Nanobody variants against a bacterial MGMT family protein

Target, an MGMT family protein from bacteria: MYSLNLKRKGNCFEEVYKVVRNIPEGKVMTYGQISRILGISPRTVGWALHSNKDPVNVPCHRVVNKDGRIAPGYVFGGQGEQRMKLISEGIEFIDDCHVNKSFIVC

Starting nanobody, numbered sequentially along the chain: QVQLVESGGGLVQAGGSLRLSCAASGRTFSTKAMGWFRQAPGKERDIVAAISHNGRSTYYADSVKGRFTISRDNAKNTVYLQMNSLKPEDTAVYYCNALNPRGFTASYYTSWGQGTQVTVSS

Co-folded model of the target and the binder:
Amino acid sequence: MYSLNLKRKGNCFEEVYKVVRNIPEGKVMTYGQISRILGISPRTVGWALHSNKDPVNVPCHRVVNKDGRIAPGYVFGGQGEQRMKLISEGIEFIDDCHVNKSFIVC
Amino acid sequence: QVQLVESGGGLVQAGGSLRLSCAASGRTFSTKAMGWFRQAPGKERDIVAAISHNGRSTYYADSVKGRFTISRDNAKNTVYLQMNSLKPEDTAVYYCNALNPRGFTASYYTSWGQGTQVTVSS
């Protein structure tokens, strides 16, 4: 039953990527917000973003946790790369790894 | 066309200080995050510091954190790098550029200034 499980997983991930594509430059979303929009677990959201093969068109760097924390293991160059991408988009940080929550979309 | 002119480099003894300047031409300076990069002989060009368009958020590579300070003056279209407690390992040509959010290795950038040489003697 391998193909059914892969197909369901792939469909879930693509729905995550559709939400992420719509996050505006200069804003972020949380894993929890995406989880609630799609009715899937925040862990599944994280796994979809970790599996992202197209970071140019699916800006997964714009996803943070509920406290505004950037990913410790951001797969496209590590936490410093995510921080630099967000800084280059105008995001403000309150410390080395937390964005100001005012940048989280409503 | 964006033009970038780095200045302020020189020869300095270890423990010394230098202040680099980057004059940017063009109308987009105040809307762009800016970075300082450096390239030592035989090494790739790597980012050392970055600053947001309004100056409120910064990034520093671990090798320079606590010693280097990036700042900007948007009225003068200029970004600065104050380098304190300089080490021989800081010897490099230093370049500034407007940050590309797609990536920060030299391959993401098609236009560079001539850079400014910093040489730190022991």

All structures and binding effects here were predicted by a model, and experiments might show otherwise.

1. Ala33Lys with Phe104Leu scored far below the starting sequence. In the nanobody, CDR1 Ala33 had rested on target Ile87 and Ser88, and CDR3 Phe104 on Glu81, Met84 and Lys85 of the same target helix. The variant could not be placed reliably. A long, charged lysine may not have fitted the alanine's space, but neither substitution was tested alone.

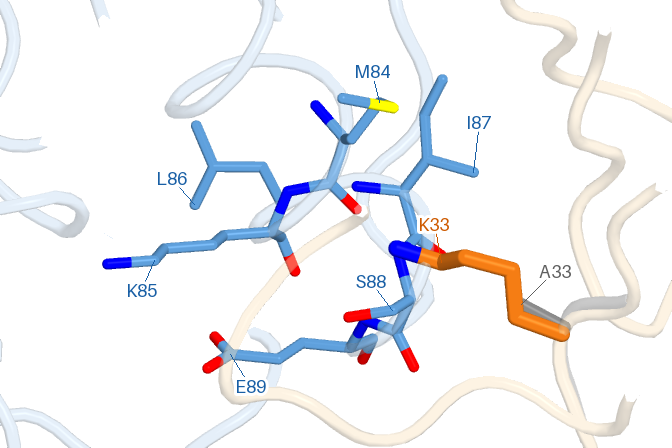
Ala33Lys overlaid on the parent pose near target Ile87 and Ser88, with the old side chain gray, the new one orange and target residues blue. Dashes in these pictures mark polar contacts in a single prediction; only those that persist from model to model count as bonds in the text.

2. Tyr59Ile with Pro101Gln was predicted to be severely damaging. CDR2 Tyr59 had covered target Gly80 and Met84, while CDR3 Pro101 only grazed target Lys85, Ser88 and Glu89. No dependable pose emerged, possibly because branched isoleucine fitted the helix poorly or because losing proline loosened the loop.

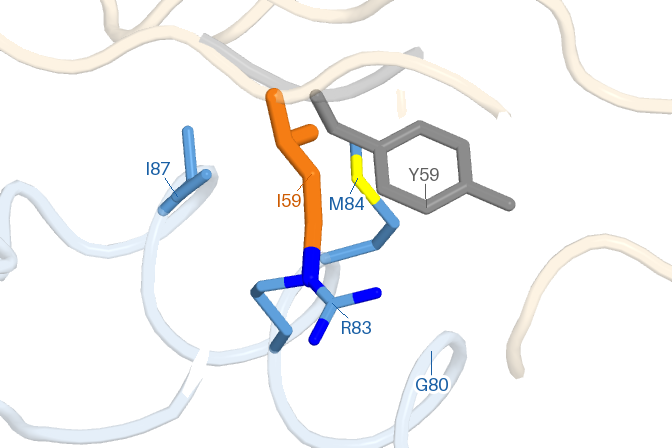
Tyr59Ile beside target Gly80, Arg83, Met84 and Ile87.

3. Gly103Arg scored below the parent sequence. This CDR3 glycine had made marginal contact with target Glu81, and the arginine found no lasting partner despite its complementary charge. In this pose, the loop seemingly gave up glycine's flexibility for nothing in return.

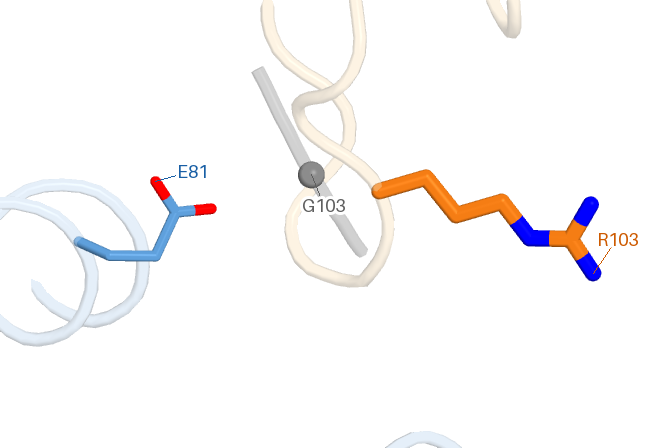
Gly103Arg with target Glu81.

4. Arg102Asp and Phe104Gly together were predicted to be damaging. CDR3 Arg102 had only brushed target Val56, whereas Phe104 had lain against target Glu81, Met84 and Lys85. The variant's placement was uncertain. Removing the aromatic ring was a plausible cause, although the charge reversal could also have contributed.

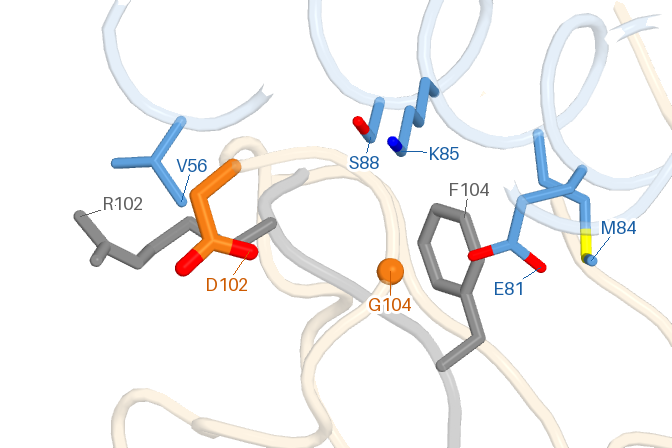
Phe104Gly and Arg102Asp overlaid on the parent pose, with target Val56, Glu81, Met84 and Lys85.

5. The CDR2 variant Ile51Phe, Ser52Glu and Tyr59Ile scored far below the parent sequence. Nanobody Ile51 and Ser52 had sat at the edge of target Ile87, with Tyr59 on target Gly80 and Met84. No convincing complex was modelled. The new glutamate may have been unsuited to a hydrophobic patch near acidic target Glu92.

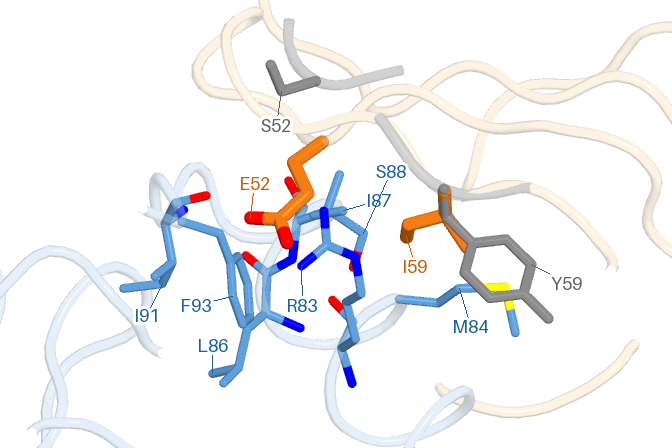
Tyr59Ile and Ser52Glu overlaid on the parent pose, with target Arg83, Met84 and Ile87.

6. For Ser57Leu with Pro101Lys, the predicted effect was strongly damaging. CDR2 Ser57 had contacted target Ile87 and hydrogen-bonded to the backbone of target Phe93, while nanobody Pro101 was peripheral. A leucine side chain cannot make that bond, which may partly explain why no reliable pose was found.

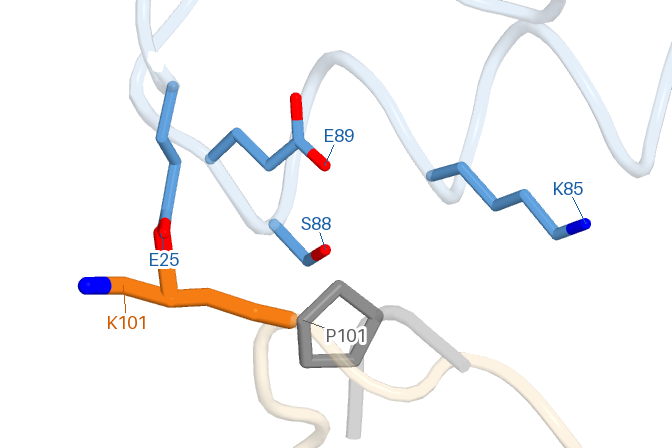
Pro101Lys near target Glu25, Lys85, Ser88 and Glu89.

7. Combining Ser52Val, His53Leu and Thr58Tyr gave a variant that scored far below the parent sequence. In CDR2, Ser52 and His53 had lightly touched target Ile87 and Gly90, respectively, and the Thr58 backbone had hydrogen-bonded to target Arg83. Without a trustworthy new pose, the contacts did not identify the cause.

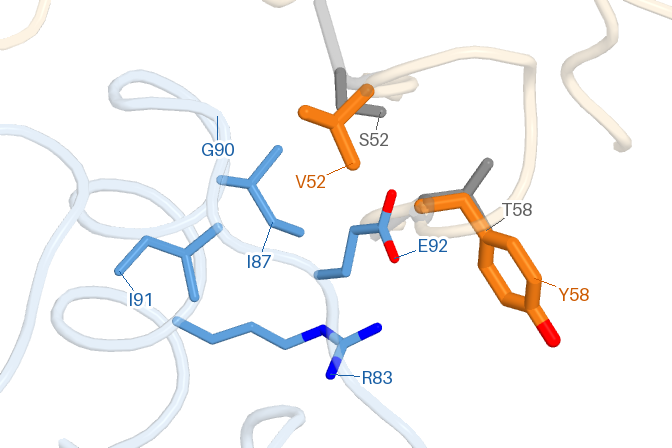
Thr58Tyr and Ser52Val with target Arg83, Ile87 and Gly90.

8. Ser57Gly with Gly103Leu was predicted to be highly damaging. It removed the serine that had engaged target Ile87 and Phe93, and added bulk where the nanobody had skimmed target Glu81. The binding mode became unclear, perhaps through a lost polar anchor or altered flexibility in both loops.

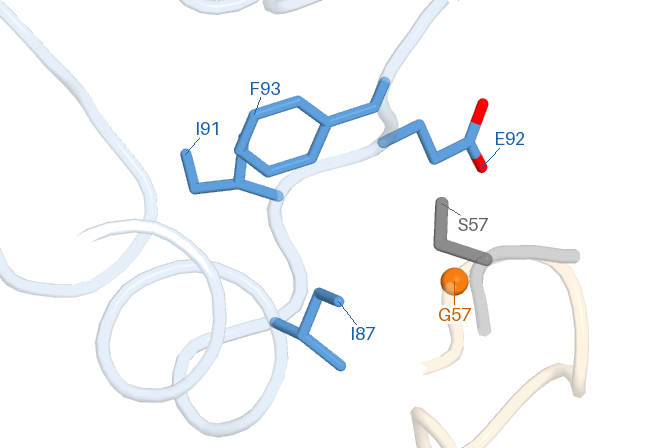
Ser57Gly beside target Ile87, Ile91, Glu92 and Phe93.

9. The CDR3 pair Arg102Leu and Phe104Met scored below the parent sequence. Neither the faint contact of Arg102 with target Val56 nor the packing of Phe104 around target Met84 had a clear replacement, since the pose was unresolved. Flexible methionine may have been a poor substitute for a flat ring.

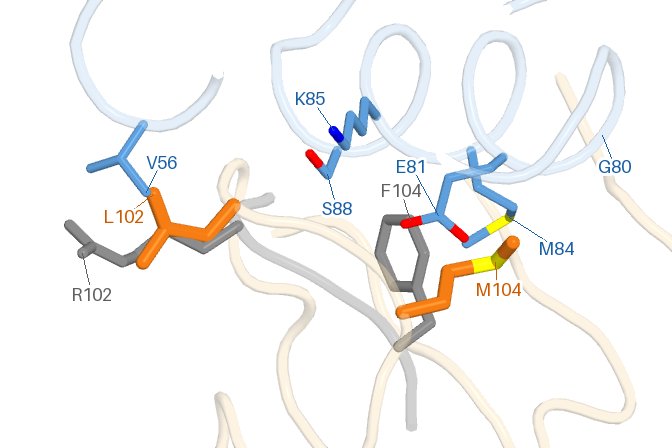
Phe104Met and Arg102Leu with target Val56, Glu81, Met84 and Lys85.

10. Asn54Tyr with Pro101Phe scored far below the parent sequence. CDR2 Asn54 had hydrogen-bonded to target Glu92, and nanobody Pro101 had skirted the target helix near Ser88. No credible arrangement was found, suggesting that one or both large rings were hard to accommodate.

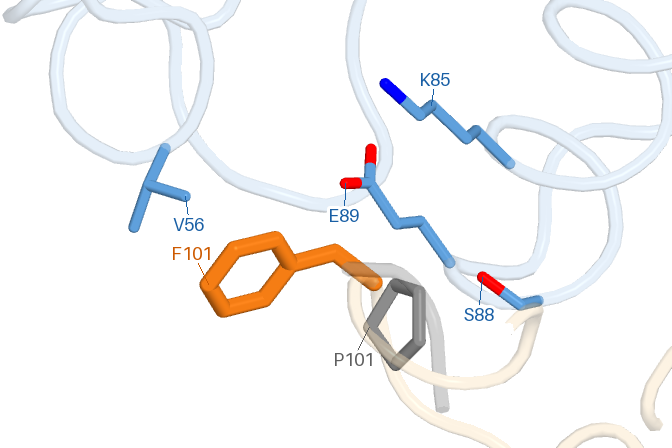
Pro101Phe near target Val56, Lys85, Ser88 and Glu89.

11. Arg56Asn, Thr58Ile and Tyr59Ser were together predicted to be tolerated, scoring about level with the parent sequence, which was retained. Nanobody position 56 lost its salt bridge to target Glu92, and position 58 its backbone hydrogen bond to target Arg83. In apparent compensation, Ser59 hydrogen-bonded to that arginine and contacted target Met84. Nanobody Ser57 also bonded to target Glu92, and Pro101 met target Glu25.

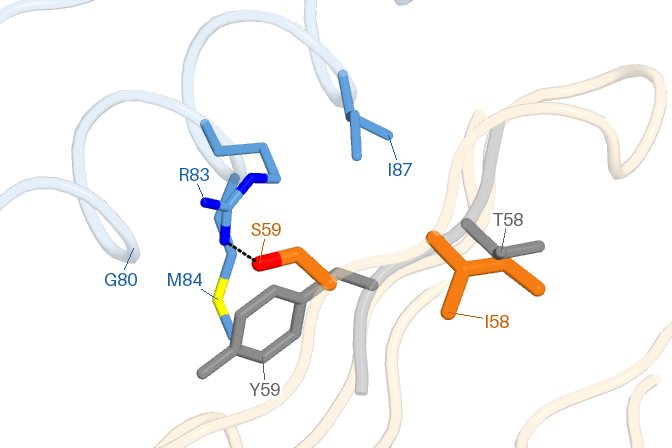
Tyr59Ser and Thr58Ile with target Gly80, Arg83, Met84 and Ile87.

12. Ser52Leu with Thr58Gln scored above the parent sequence and replaced it. Where serine had hardly reached target Ile87, Leu52 nestled against Ile87, Gly90, Ile91 and Glu92, while Gln58 kept the backbone bond to target Arg83. Nanobody Pro101 gained packing on target Glu25 and Glu89, but Ala33, Asn54 and Phe104 lost interactions with target Ser88, Glu92 and Glu81, respectively. Better filling by leucine was a likely benefit, though it was not isolated.

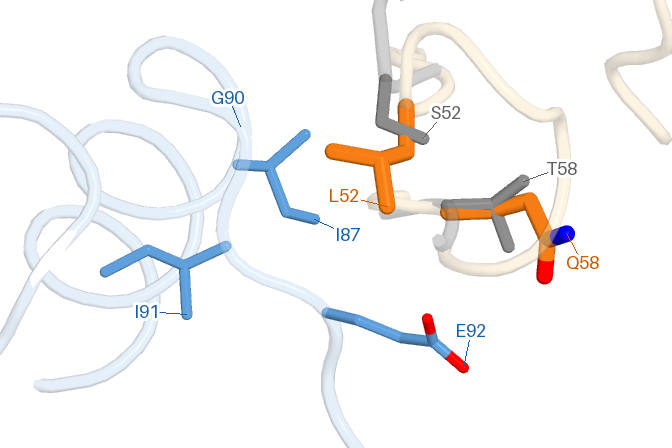
Ser52Leu and Thr58Gln with target Ile87, Gly90, Ile91 and Glu92.

13. Leu99Ser was predicted to be advantageous and was carried forward. This CDR3 leucine had leaned on target Ser88, and serine preserved the contact while adding a hydrogen bond to that residue's backbone. The small polar group apparently outweighed the packing lost by nanobody Pro101 on target Glu25 and Glu89, and by Phe104 on target Lys85.

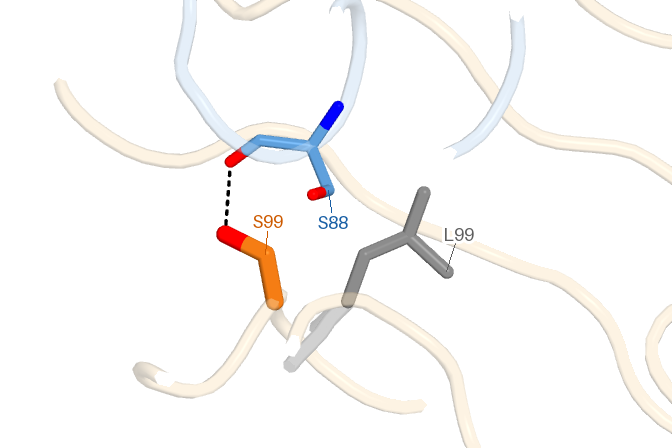
Leu99Ser beside target Ser88.

14. Ser57Gln with Phe104Gln scored far below the parent sequence. Nanobody Ser57 had engaged target Ile87 and Phe93, and Phe104 by then lay on target Met84 and Ser88. The variant had no well-defined pose. Exchanging the ring for a polar amide may have cost hydrophobic packing.

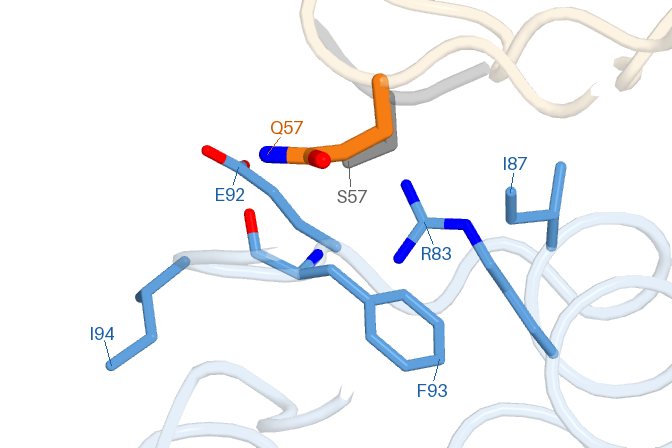
Ser57Gln overlaid on the parent pose, with target Arg83, Ile87, Glu92 and Phe93.

15. Ser57Gln, the reversion Gln58Thr and Tyr59Ala were jointly predicted to be advantageous, and all were kept. Gln57 maintained the hydrogen bond to the backbone of target Phe93 and packed against that residue instead of Ile87. Thr58 retained the backbone bond to target Arg83, and Ala59 stayed on target Met84 but left Gly80. The nanobody shifted, bringing its Ala50 onto target Met84 and Ile87 and its framework Ile47 onto target Lys85, while its Ala33, Leu52 and Arg56 each lost some packing. A smaller residue 59 may have allowed this resettling. The result also pointed to Phe104Gln as the likelier problem in variant 14.

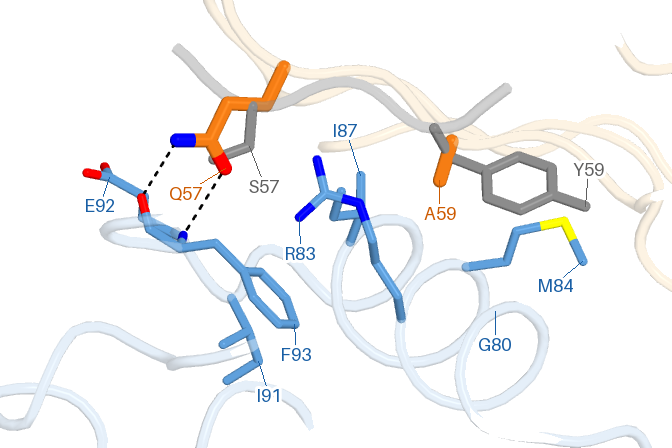
Ser57Gln and Tyr59Ala with target Arg83, Met84, Ile87 and Phe93.

16. Gly35Ala with Gly103Arg scored above the parent sequence and took its place. CDR1 position 35 remained in slight contact with target Ser88. Nanobody Gly103 already shared a backbone-to-backbone hydrogen bond with target Glu25, to which arginine added packing and a salt bridge. Nanobody Phe104 and Ala106 gained packing on target Ile23 and Val56, respectively, while Ala50 left target Met84. Unlike in variant 3, the loop seemed positioned to give arginine an acidic partner, although Ala35 may also have helped.

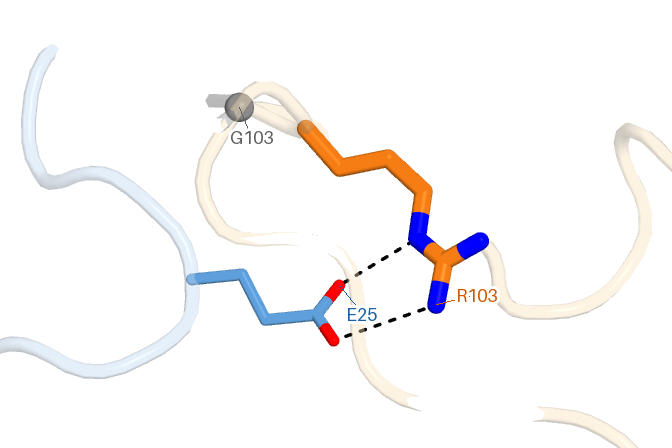
Gly103Arg with target Glu25.

17. Phe104Ser, Ala106Tyr and Tyr109Phe were predicted to be tolerated, with essentially no change, and were not adopted. In CDR3, Phe104 had covered target Asn22, Ile23 and Pro24, with its backbone bonded to target Arg62. Ala106 had packed and paired backbones with target Val56, which Tyr109 just reached. None of the replacements held a stable contact, and nanobody Arg103 lost its backbone bond to target Glu25. The contacts did not explain why these losses cost so little.

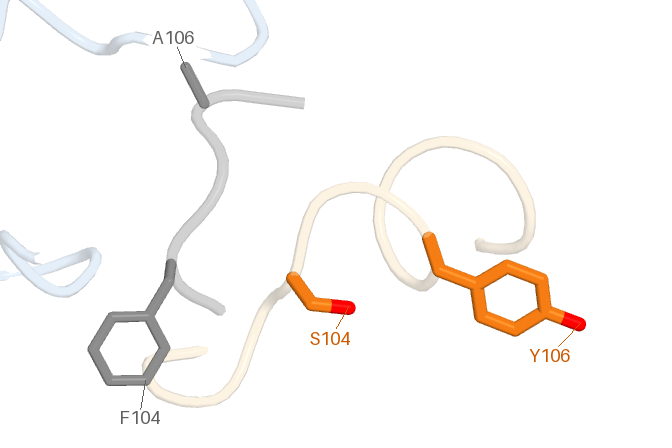
Phe104Ser and Ala106Tyr, with the parent overlaid on the new pose and no target residue near enough to draw.

The best design was variant 16, which scored far above the start and had a confidently predicted interface. It carried Gly35Ala, Ser52Leu, Ser57Gln, Tyr59Ala, Leu99Ser and Gly103Arg.

Final sequence: QVQLVESGGGLVQAGGSLRLSCAASGRTFSTKAMAWFRQAPGKERDIVAAILHNGRQTAYADSVKGRFTISRDNAKNTVYLQMNSLKPEDTAVYYCNASNPRRFTASYYTSWGQGTQVTVSS

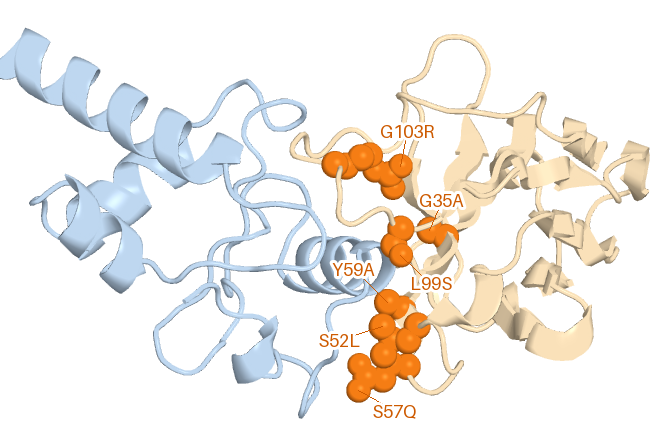
The final complex, with the target pale blue, the nanobody pale orange and side chains that differ from the start as orange spheres.

The predictions favored compact nonpolar side chains over target Met84, Ile87 and Ser88, supplied by nanobody Ala33, Ile47, Ala50 and Ala59, with Leu52 extending the cover to target Gly90 and Glu92. They also favored hydrogen bonds around this patch: serine or glutamine at nanobody position 57 reaching the backbone of target Phe93, and the backbone of position 58 meeting target Arg83. In CDR3, small polar Ser99 was preferred to leucine near target Ser88 and Glu89, and Arg103 suited a loop that already reached target Glu25.

The predictions disfavored that arginine without a steady partner, along with combinations that put lysine at nanobody position 33, glutamate or valine at 52, leucine or glycine at 57, or isoleucine at 59. The same held for those that replaced nanobody Pro101, or Phe104 while it lay on the target helix. Because those substitutions came in groups, the cautions apply most firmly to the combinations tried.